The target was DOPA 4,5-dioxygenase: MNDKAAPYHAHIYYTLAHRAVAEDLHRRLGELKEAAGIAPILFVGQLRDRKVGPHPIPQFEIHFTKEKLGVIVPILESSGLTALVHPLTDDDLADHTSLAQWIGEPIELDLAPLDPPGMNKGVARFGKTDF

The starting antibody Fv, with VH and VL each numbered sequentially: VH: EVQLVQSGAEVKKPGASVKVSCKASGYVSEIYMSHWVRQAPGQGLEWIGGILTFLGVAKYRRKFQGRVTMTADTSTSTVYMELSSLRSEDTAVYYCTRKELDFFTYYFDYWGQGTLVTVSS VL: DVQVTQSPSSLSASVGDRVTITCRSSQSVRNFFGLYMLSWYLHKPGKAPQLLIYGASNRASGVPDRFSGSGSGTDFTLTISSLQPEDFATYYCLQKSYRGWTFGQGTKVEIK

Computed backbone of the complex, before any changes:
């Protein structure tokens, strides 16, 4: 908790049957990103209706810094959707496992496409793109 | 500074409902959680539930589930708590309080003045 | 299911005394981010509760340094190093858990 600027991702999962719930949350988070004053979100990714990377079901991601966890986590806890919250470090596997926090029921991730230690491409993408 | 101003005291009969309001004045964040806490005579503080105003979603303590409804009107910076099927045990001072969302710590730092609800036959 | 127990339920003390109040939770109050989700409040009749300590050990703004909090895991302590006339009140700990928020039963500090 000492590095307030440390990068974080959250992935918000949905099913196609409940896509409308995810669409509404996605829109609201986009509004929050654009709000004047203290904007807690740096990036809101696209709704990805199929498997992408380690994520076996539909999801979208948001990027924010560690100091914003106090705003983001309560929003996700209240959303009714499963979410994965993790830091971005040199260790992509640890980020998605031992360093991750689940909101709602955890989902079994596909760990095979994760980057090798020291080669986490997610770090370069932070604040810029979701893939 | 932020002040939370609650509606006035209420006297109700068993079986009735009560709706207490809590209006924030001064500068307020657009994203916060509002909570309700009560204290019955001779008893300790008791959390009832809370609402995240950004999403309009509430959570309630299990013993109040089905009897309590919390709502928010963001245009007037006002939150409401309605408690139905009132019993004499619901006689209490009801406080609204606000949770700061800017940090990892979870605590209640702003409180309303309290609303006395008396349930008597 | 989370239970939060304060001890003692009440105590009598004189101005200048050191007062210690404990709070025990039936479950760990620390999340995996390392946050202690425990706070302490002072409450006087006719007034709203007042935050004293957050994150187990951090004093809120304007709270005198005679108030201190400590502890870890499931066991926490509020200490008043030298009791003042304005400190006669009821004290509560508050824990956040997955089921919501739970206050301890309270500790009434009375003048001897």
């Amino acid at each position: 908790m000492n590095d307030k600027a440390a990068p974080y991702h959250a992935h918000i999962y949905y099913t196609l049957a409940h896509r409308a719930v995810a669409e509404d949350l996605h829109r609201r988070l986009g509004e929050l990103k654009e709000a004047a004053g203290i904007a807690p979100i740096l990036f809101v990714g696209q709704l990805r209706d199929r498997k992408v990377g380690p994520h076996p079901i539909p999801q979208f991601e948001i990027h924010f810094t560690k100091e914003k966890l106090g705003v983001i986590v309560p929003i996700l806890e209240s959303s009714g959707l499963t979410a994965l919250v993790h830091p971005l470090t040199d260790d992509d596997l640890a980020d998605h496992t031992s360093l991750a926090q689940w909101i709602g029921e955890p989902i079994e991730l596909d760990l095979a496409p994760l980057d090798p230690p020291g080669m986490n491409k997610g770090v370069a993408r932070f604040g810029k793109t979701d893939f | 500074e932020v002040q939370l101003v609650q509606s006035g005291a209420e006297v109700k009969k068993p079986g009735a409902s009560v709706k207490v309001s809590c209006k924030a004045s001064g500068y307020v964040s657009e994203i916060y959680m509002s909570h309700w806490v009560r204290q019955a005579p001779g008893q300790g503080l008791e959390w009832i539930g809370g609402i995240l105003t950004f999403l309009g979603v509430a959570k309630y303590r299990r013993k109040f589930q089905g009897r309590v409804t919390m709502t928010a009107d963001t245009s007037t910076s006002t939150v409401y708590m309605e408690l139905s099927s009132l019993r004499s045990e619901d006689t209490a001072v009801y406080y609204c309080t606000r949770k700061e969302l800017d940090f990892f710590t979870y605590y209640f730092d702003y409180w309303g003045q309290g609303t006395l609800v008396t349930v008597s036959s | 299911d989370v239970q939060v127990t304060q001890s003692p339920s009440s105590l009598s003390a004189s101005v200048g005394d050191r007062v210690t109040i404990t709070c025990r939770s039936s479950q760990s109050v620390r999340n995996f981010f390392g946050l202690y989700m425990l706070s302490w409040y002072l409450h006087k009749p006719g007034k709203a509760p007042q935050l004293l300590i957050y994150g187990a050990s951090n004093r809120a703004s304007g709270v005198p340094d005679r108030f201190s909090g400590s502890g870890s895991g499931t066991d926490f302590t509020l200490t008043i190093s030298s009791l003042q006339p304005e400190d006669f009140a009821t004290y509560y700990c508050l824990q956040k858990s997955y089921r919501g928020w739970t206050f301890g039963q309270g500790t009434k500090v009375e003048i001897k």

All complexes described here were modelled, and the binding outcomes were predicted from them, not measured.

## Round 1: VH 104 and VL 99

VH Phe104Tyr with VL Arg99Leu ranked lower than the starting design, which remained the template. VH Phe104, in CDR-H3, had rested against target Met1, while VL Arg99, in CDR-L3, had no steady partner. The mutant could not be placed reliably on the target, so its contacts offered no explanation.

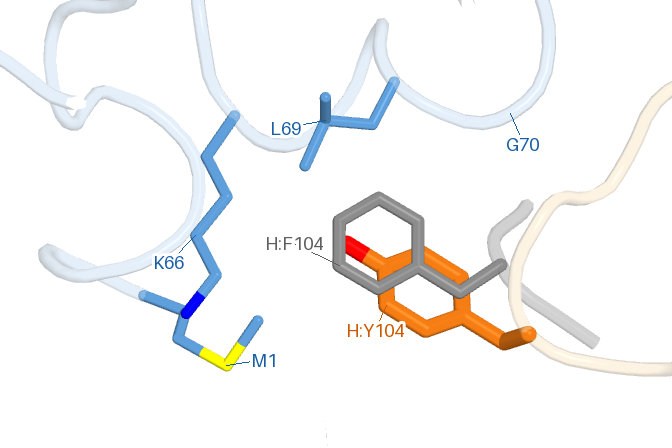
VH Phe104Tyr, with the old side chain in gray, the new one in orange, and target Met1, Lys66, Leu69 and Gly70 in blue. Throughout, dashed lines are the polar contacts of just the one model drawn; the discussion ignores those that don't recur across predictions.

## Round 2: VH 54 and VL 35

The calculation disfavored VH Phe54Val paired with VL Leu35Tyr. In CDR-H2, Phe54 had packed against target Arg28, Leu32 and Ile75, with a backbone hydrogen bond to Arg28; VL Leu35 had made no lasting contact. Valine may have been too small to cover that patch, although the mutant's pose was uncertain.

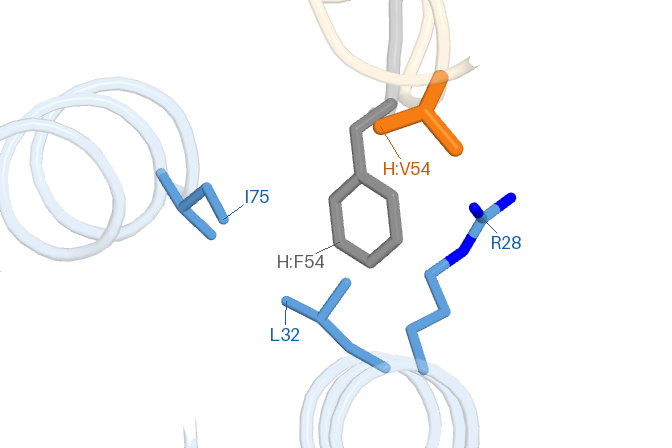
VH Phe54Val, laid onto the template's pose, beside target Arg28, Leu32 and Ile75.

## Round 3: VH 52 and 104, VL 37 and 99

A variant combining VH Leu52Asn and Phe104Tyr with VL Met37Leu and Arg99Leu was expected to be a weaker binder. VH Leu52 had lain against target Ile75 and Ser78, and VH Phe104 against Met1; neither VL residue had engaged the target steadily. Polar asparagine might suit that CDR-H2 site poorly, but no dependable pose emerged to check this.

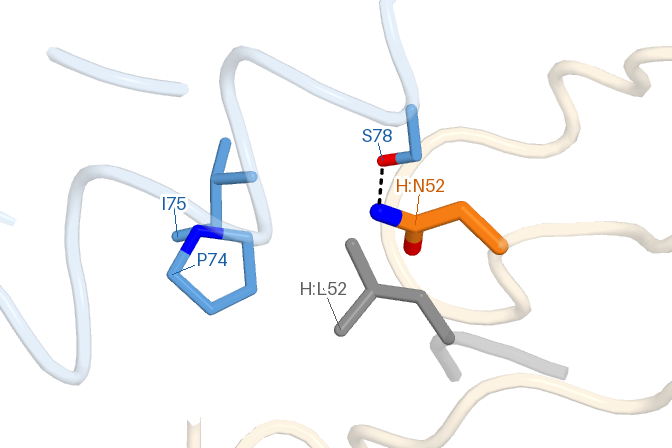
VH Leu52Asn near target Pro74, Ile75 and Ser78.

## Round 4: VH 104 and 105, VL 100

VH Phe104Tyr, VH Thr105Gly and VL Gly100Leu together ranked far higher and became the template. VH residue 104 exchanged its packing on target Met1 for a glancing contact with Gly70, and the other two positions had no steady partner before or after.

The gains appeared elsewhere: VL Lys96 formed a salt bridge with target Glu77, VL Tyr98 packed against that same glutamate, and VL Phe32 reached target Ile103. Glycine permits backbone shapes that other residues resist, so adding one to CDR-H3 and removing one from CDR-L3 may have repositioned the loops. No single mutation could be credited.

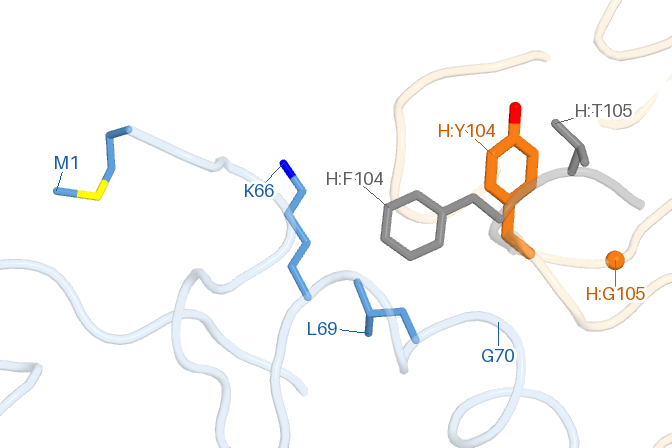
VH Phe104Tyr and Thr105Gly with target Met1, Lys66, Leu69 and Gly70.

## Round 5: VL 31, 35, 38 and 99

VL Asn31Asp, Leu35Ile, Leu38Val and Arg99Tyr left the ranking about unchanged and were not kept. VL residue 31 still only brushed target Gln101, and VL 35 and 38 remained without steady partners. VL Arg99 had by now settled against target Glu77 and Ser78, whereas tyrosine merely grazed Glu77. New contacts from VH Val57 and Lys59 to target Ser78 may have offset this and other losses.

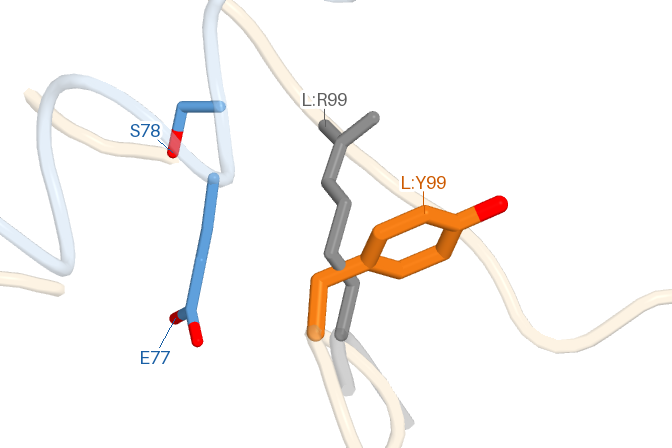
VL Arg99Tyr beside target Glu77 and Ser78.

## Round 6: VH 55 and VL 98

With VH Leu55Tyr and VL Tyr98Ser, the design was expected to be a far weaker binder. VH Leu55 had contacted target Ser78, while VL Tyr98 had packed against target Glu77 and hydrogen-bonded to its backbone. Serine lacks that reach, and tyrosine could have crowded CDR-H2, but without a trustworthy pose both explanations stayed tentative.

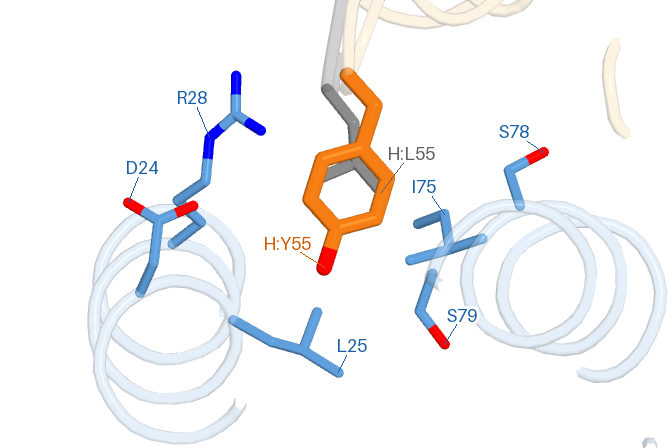
VH Leu55Tyr among target Asp24, Leu25, Arg28, Ile75, Ser78 and Ser79.

## Round 7: VH 30 and 57

VH Glu30Arg plus Val57Thr was favored by the calculation and carried forward. Valine had only skimmed target Ser78; threonine, similar in size but bearing a hydroxyl, hydrogen-bonded to its backbone. VH Leu55 also gained target Ser79, while VH Ile31 lost target Leu32. The new bond plausibly helped, though the charge reversal at VH 30 could have mattered even without a steady contact.

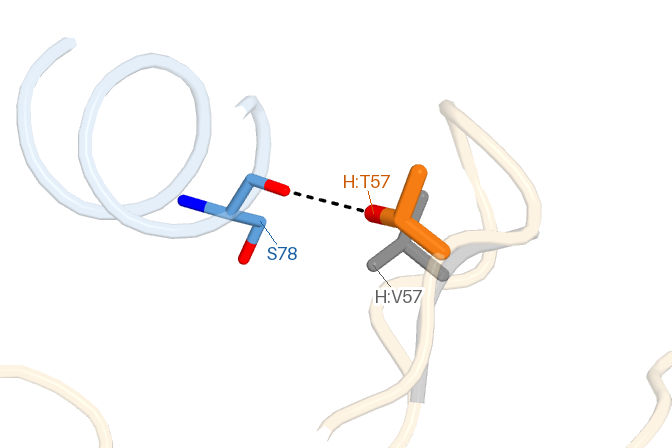
VH Val57Thr next to target Ser78.

## Round 8: VH 57 and VL 32

VH Thr57Ser with VL Phe32Leu ranked about level with the template, which was retained. Serine preserved the hydrogen bond to target Ser78. VL Phe32 had covered target Val73, Val85, Gln101 and Ile103, whereas leucine scarcely reached Ala100 and Gln101. Neighboring VL Phe33 picked up target Val85 and Gln101, perhaps compensating for the missing ring.

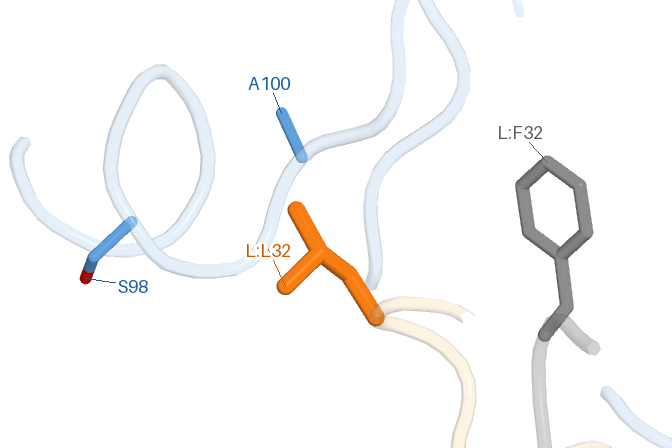
VL Phe32Leu near target Ser98 and Ala100, with the old binder laid onto the new pose.

## Round 9: VH 99 and 102, VL 33 and 99

The combination of VH Lys99Thr and Asp102Glu with VL Phe33Gln and Arg99Leu was expected to be a stronger binder and became the template. VL Leu99 gave up arginine's hydrogen bonds to the backbone of target Glu77 and Ser78, but still packed against both and added Pro74, whose ring suits a nonpolar neighbor. VL Gln33 kept phenylalanine's contacts with target Lys66 and Leu69. VH 99 remained without a steady partner, and VH 102 shifted its faint contact from target Gly70 to Lys68 and Val71.

Elsewhere, VH Arg30 and Ile31 gained target Ile38, while VH Leu52 lost target Ile75 and Ser78, and VH Phe54 lost its bond to target Arg28. VL Arg99Leu had also appeared in two disfavored variants, so any benefit probably depended on its companions.

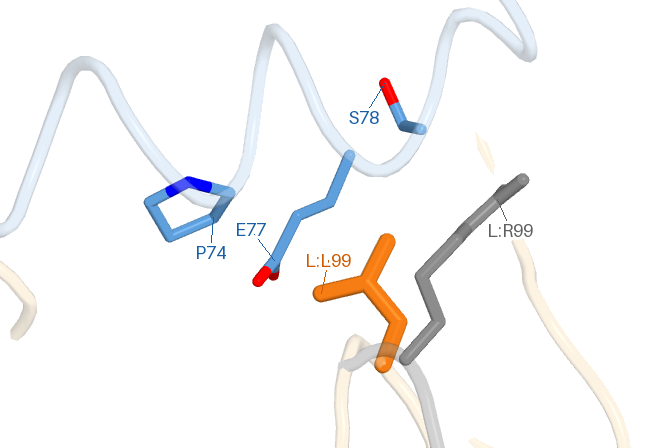
VL Arg99Leu with target Pro74, Glu77 and Ser78, the old binder laid onto the new pose.

## Round 10: VH 28 and VL 96

The calculation showed no clear preference for or against VH Val28Thr with VL Lys96Tyr, and the template stood. Neither residue at VH 28 engaged the target steadily. At VL 96, a hydrogen bond replaced the salt bridge to target Glu77, suggesting that this carboxylate could also accept a neutral donor.

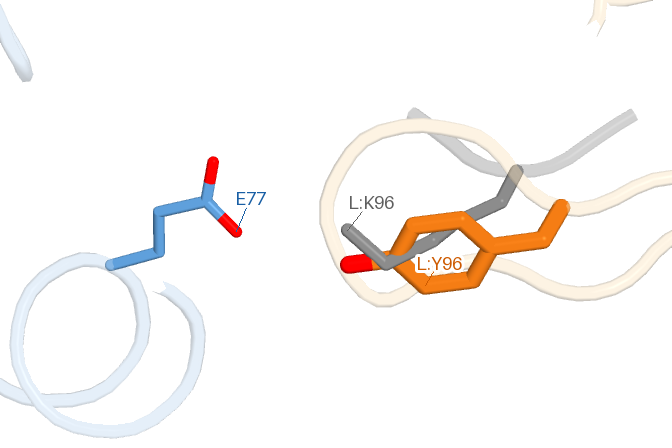
VL Lys96Tyr beside target Glu77.

## Round 11: VH 28 and 56, VL 101

VH Val28Thr, VH Gly56Asp and VL Trp101Tyr ranked lower as a set. None of these positions had a steady target contact before or after, so direct contacts did not explain the result. An indirect shift seemed possible: VH Arg30 and Ile31 lost target Ile38, and VH Leu52 moved from target Pro74 to Ile75 and Ser78.

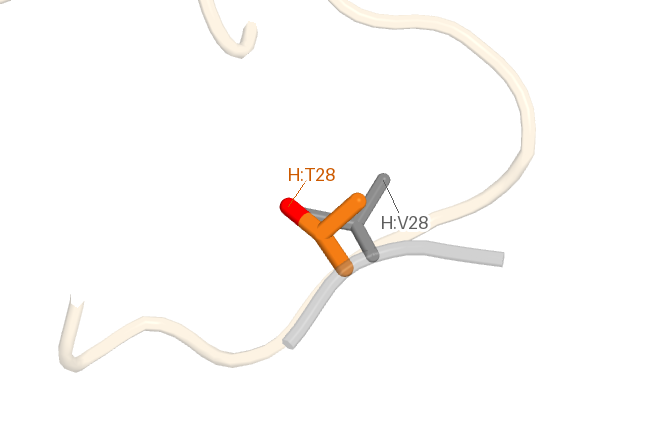
VH Val28Thr, with the old binder laid onto the new pose and no target residue close enough to draw.

## Round 12: VH 52, VL 33 and 96

VH Leu52Asn together with VL Gln33Leu and Lys96Tyr was strongly disfavored. VH residue 52 left target Pro74 for Ser78, VL 33 kept target Lys66 but lost Leu69, and VL 96 again traded its salt bridge for a hydrogen bond. The CDR-H1 contacts with target Ile38 disappeared, as did the bond from VH Tyr106 to the backbone of target Gly70. Since VL Lys96Tyr had been tolerated in round 10, lost nonpolar packing seemed the likelier cause.

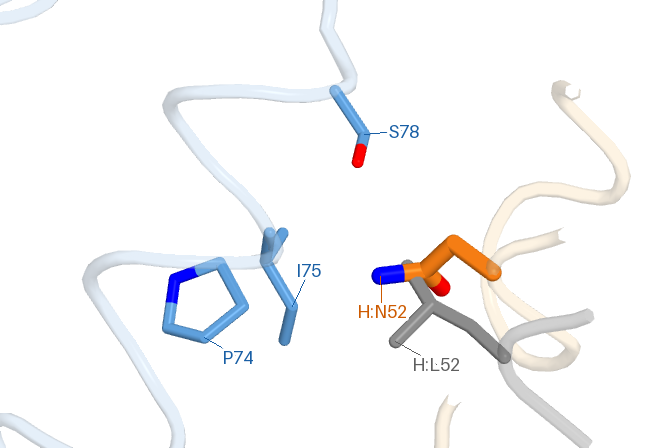
VH Leu52Asn alongside target Pro74, Ile75 and Ser78.

## Round 13: VH 30 and VL 33

VH Arg30Leu and VL Gln33Asp ranked about the same as the template and were not adopted. Leucine maintained the packing against target Ile38 but lost arginine's hydrogen bond to the backbone of target Ala36. Aspartate replaced packing on target Lys66 and Leu69 with a salt bridge to that lysine, so gains and losses may have cancelled.

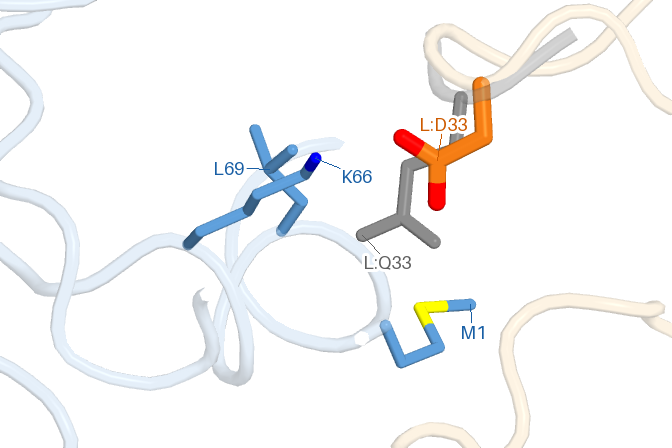
VL Gln33Asp with target Met1, Lys66 and Leu69.

## Round 14: VH 54, 101, 104 and 106

A variant carrying VH Phe54Arg, Leu101Ile, Tyr104His and Tyr106Leu ranked far lower. VH Arg54 lay against target Ile38 instead of the nonpolar Leu32 and Ile75. In CDR-H3, Ile101 lost target Val71, and His104 only grazed target Gly70 where tyrosine had covered Leu69 and Gly70. VH Leu106 retained neither the hydrogen bond to target Gly70 nor the packing on Gly70 and Pro74. Removing so much close contact probably drove the drop, though each mutation's share was unknown.

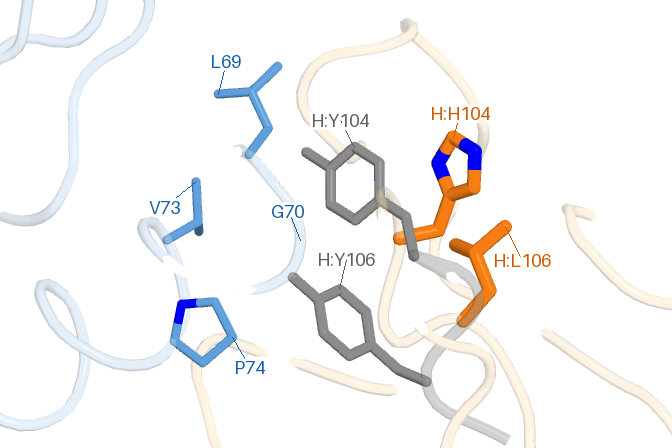
VH Tyr104His and Tyr106Leu near target Leu69, Gly70, Val73 and Pro74.

## The resulting design

The round 9 template was the best overall, with a confidently modelled interface, and was expected to be a far stronger binder than the start. It carried VH Glu30Arg, Val57Thr, Lys99Thr, Asp102Glu, Phe104Tyr and Thr105Gly, plus VL Phe33Gln, Arg99Leu and Gly100Leu.

Its sequence: VH: EVQLVQSGAEVKKPGASVKVSCKASGYVSRIYMSHWVRQAPGQGLEWIGGILTFLGTAKYRRKFQGRVTMTADTSTSTVYMELSSLRSEDTAVYYCTRTELEFYGYYFDYWGQGTLVTVSS VL: DVQVTQSPSSLSASVGDRVTITCRSSQSVRNFQGLYMLSWYLHKPGKAPQLLIYGASNRASGVPDRFSGSGSGTDFTLTISSLQPEDFATYYCLQKSYLLWTFGQGTKVEIK

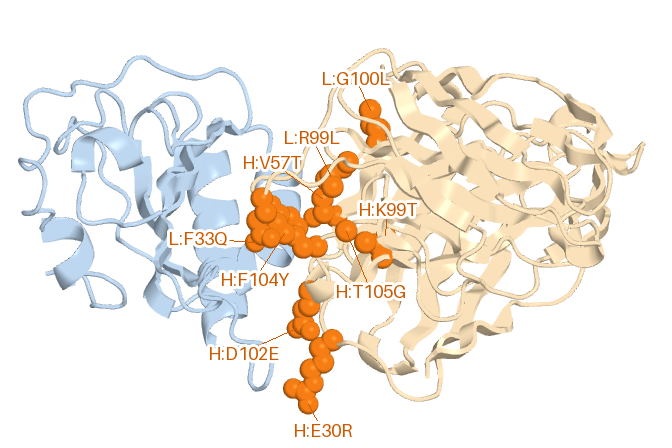
The final complex, with the target in pale blue, the binder in pale orange and side chains that differ from the start as orange spheres.

## What the predictions favored

The predictions favored nonpolar and aromatic coverage of the target's helical surface from Leu69 to Ser78. VH Leu52 and VL Leu99 met target Pro74, VH Phe54 and Leu55 met Ile75, and VH Leu101 met Val71. VH Tyr104 and Tyr106 lay over target Gly70, whose lack of a side chain leaves room for rings. Target Glu77 was served by a cation or hydrogen-bond donor at VL 96 and by the ring of VL Tyr98.

On the flanks, VH Arg30 and Ile31 supplied packing for target Ile38, and VL Phe32 reached target Val85, Gln101 and Ile103. VH 30, VL 32 and VL 33 tolerated some variety. Glycine at VH 105, leucine at VL 100 and a small hydroxyl side chain at VH 57 accompanied gains, although none was a steady contact in the final model.

The changes to avoid, all judged in combination with others, were polar or charged replacements for VH Leu52 and Phe54, a bulkier ring at VH 55, and smaller side chains in place of VH Phe54, VH Tyr104, VH Tyr106 or VL Tyr98.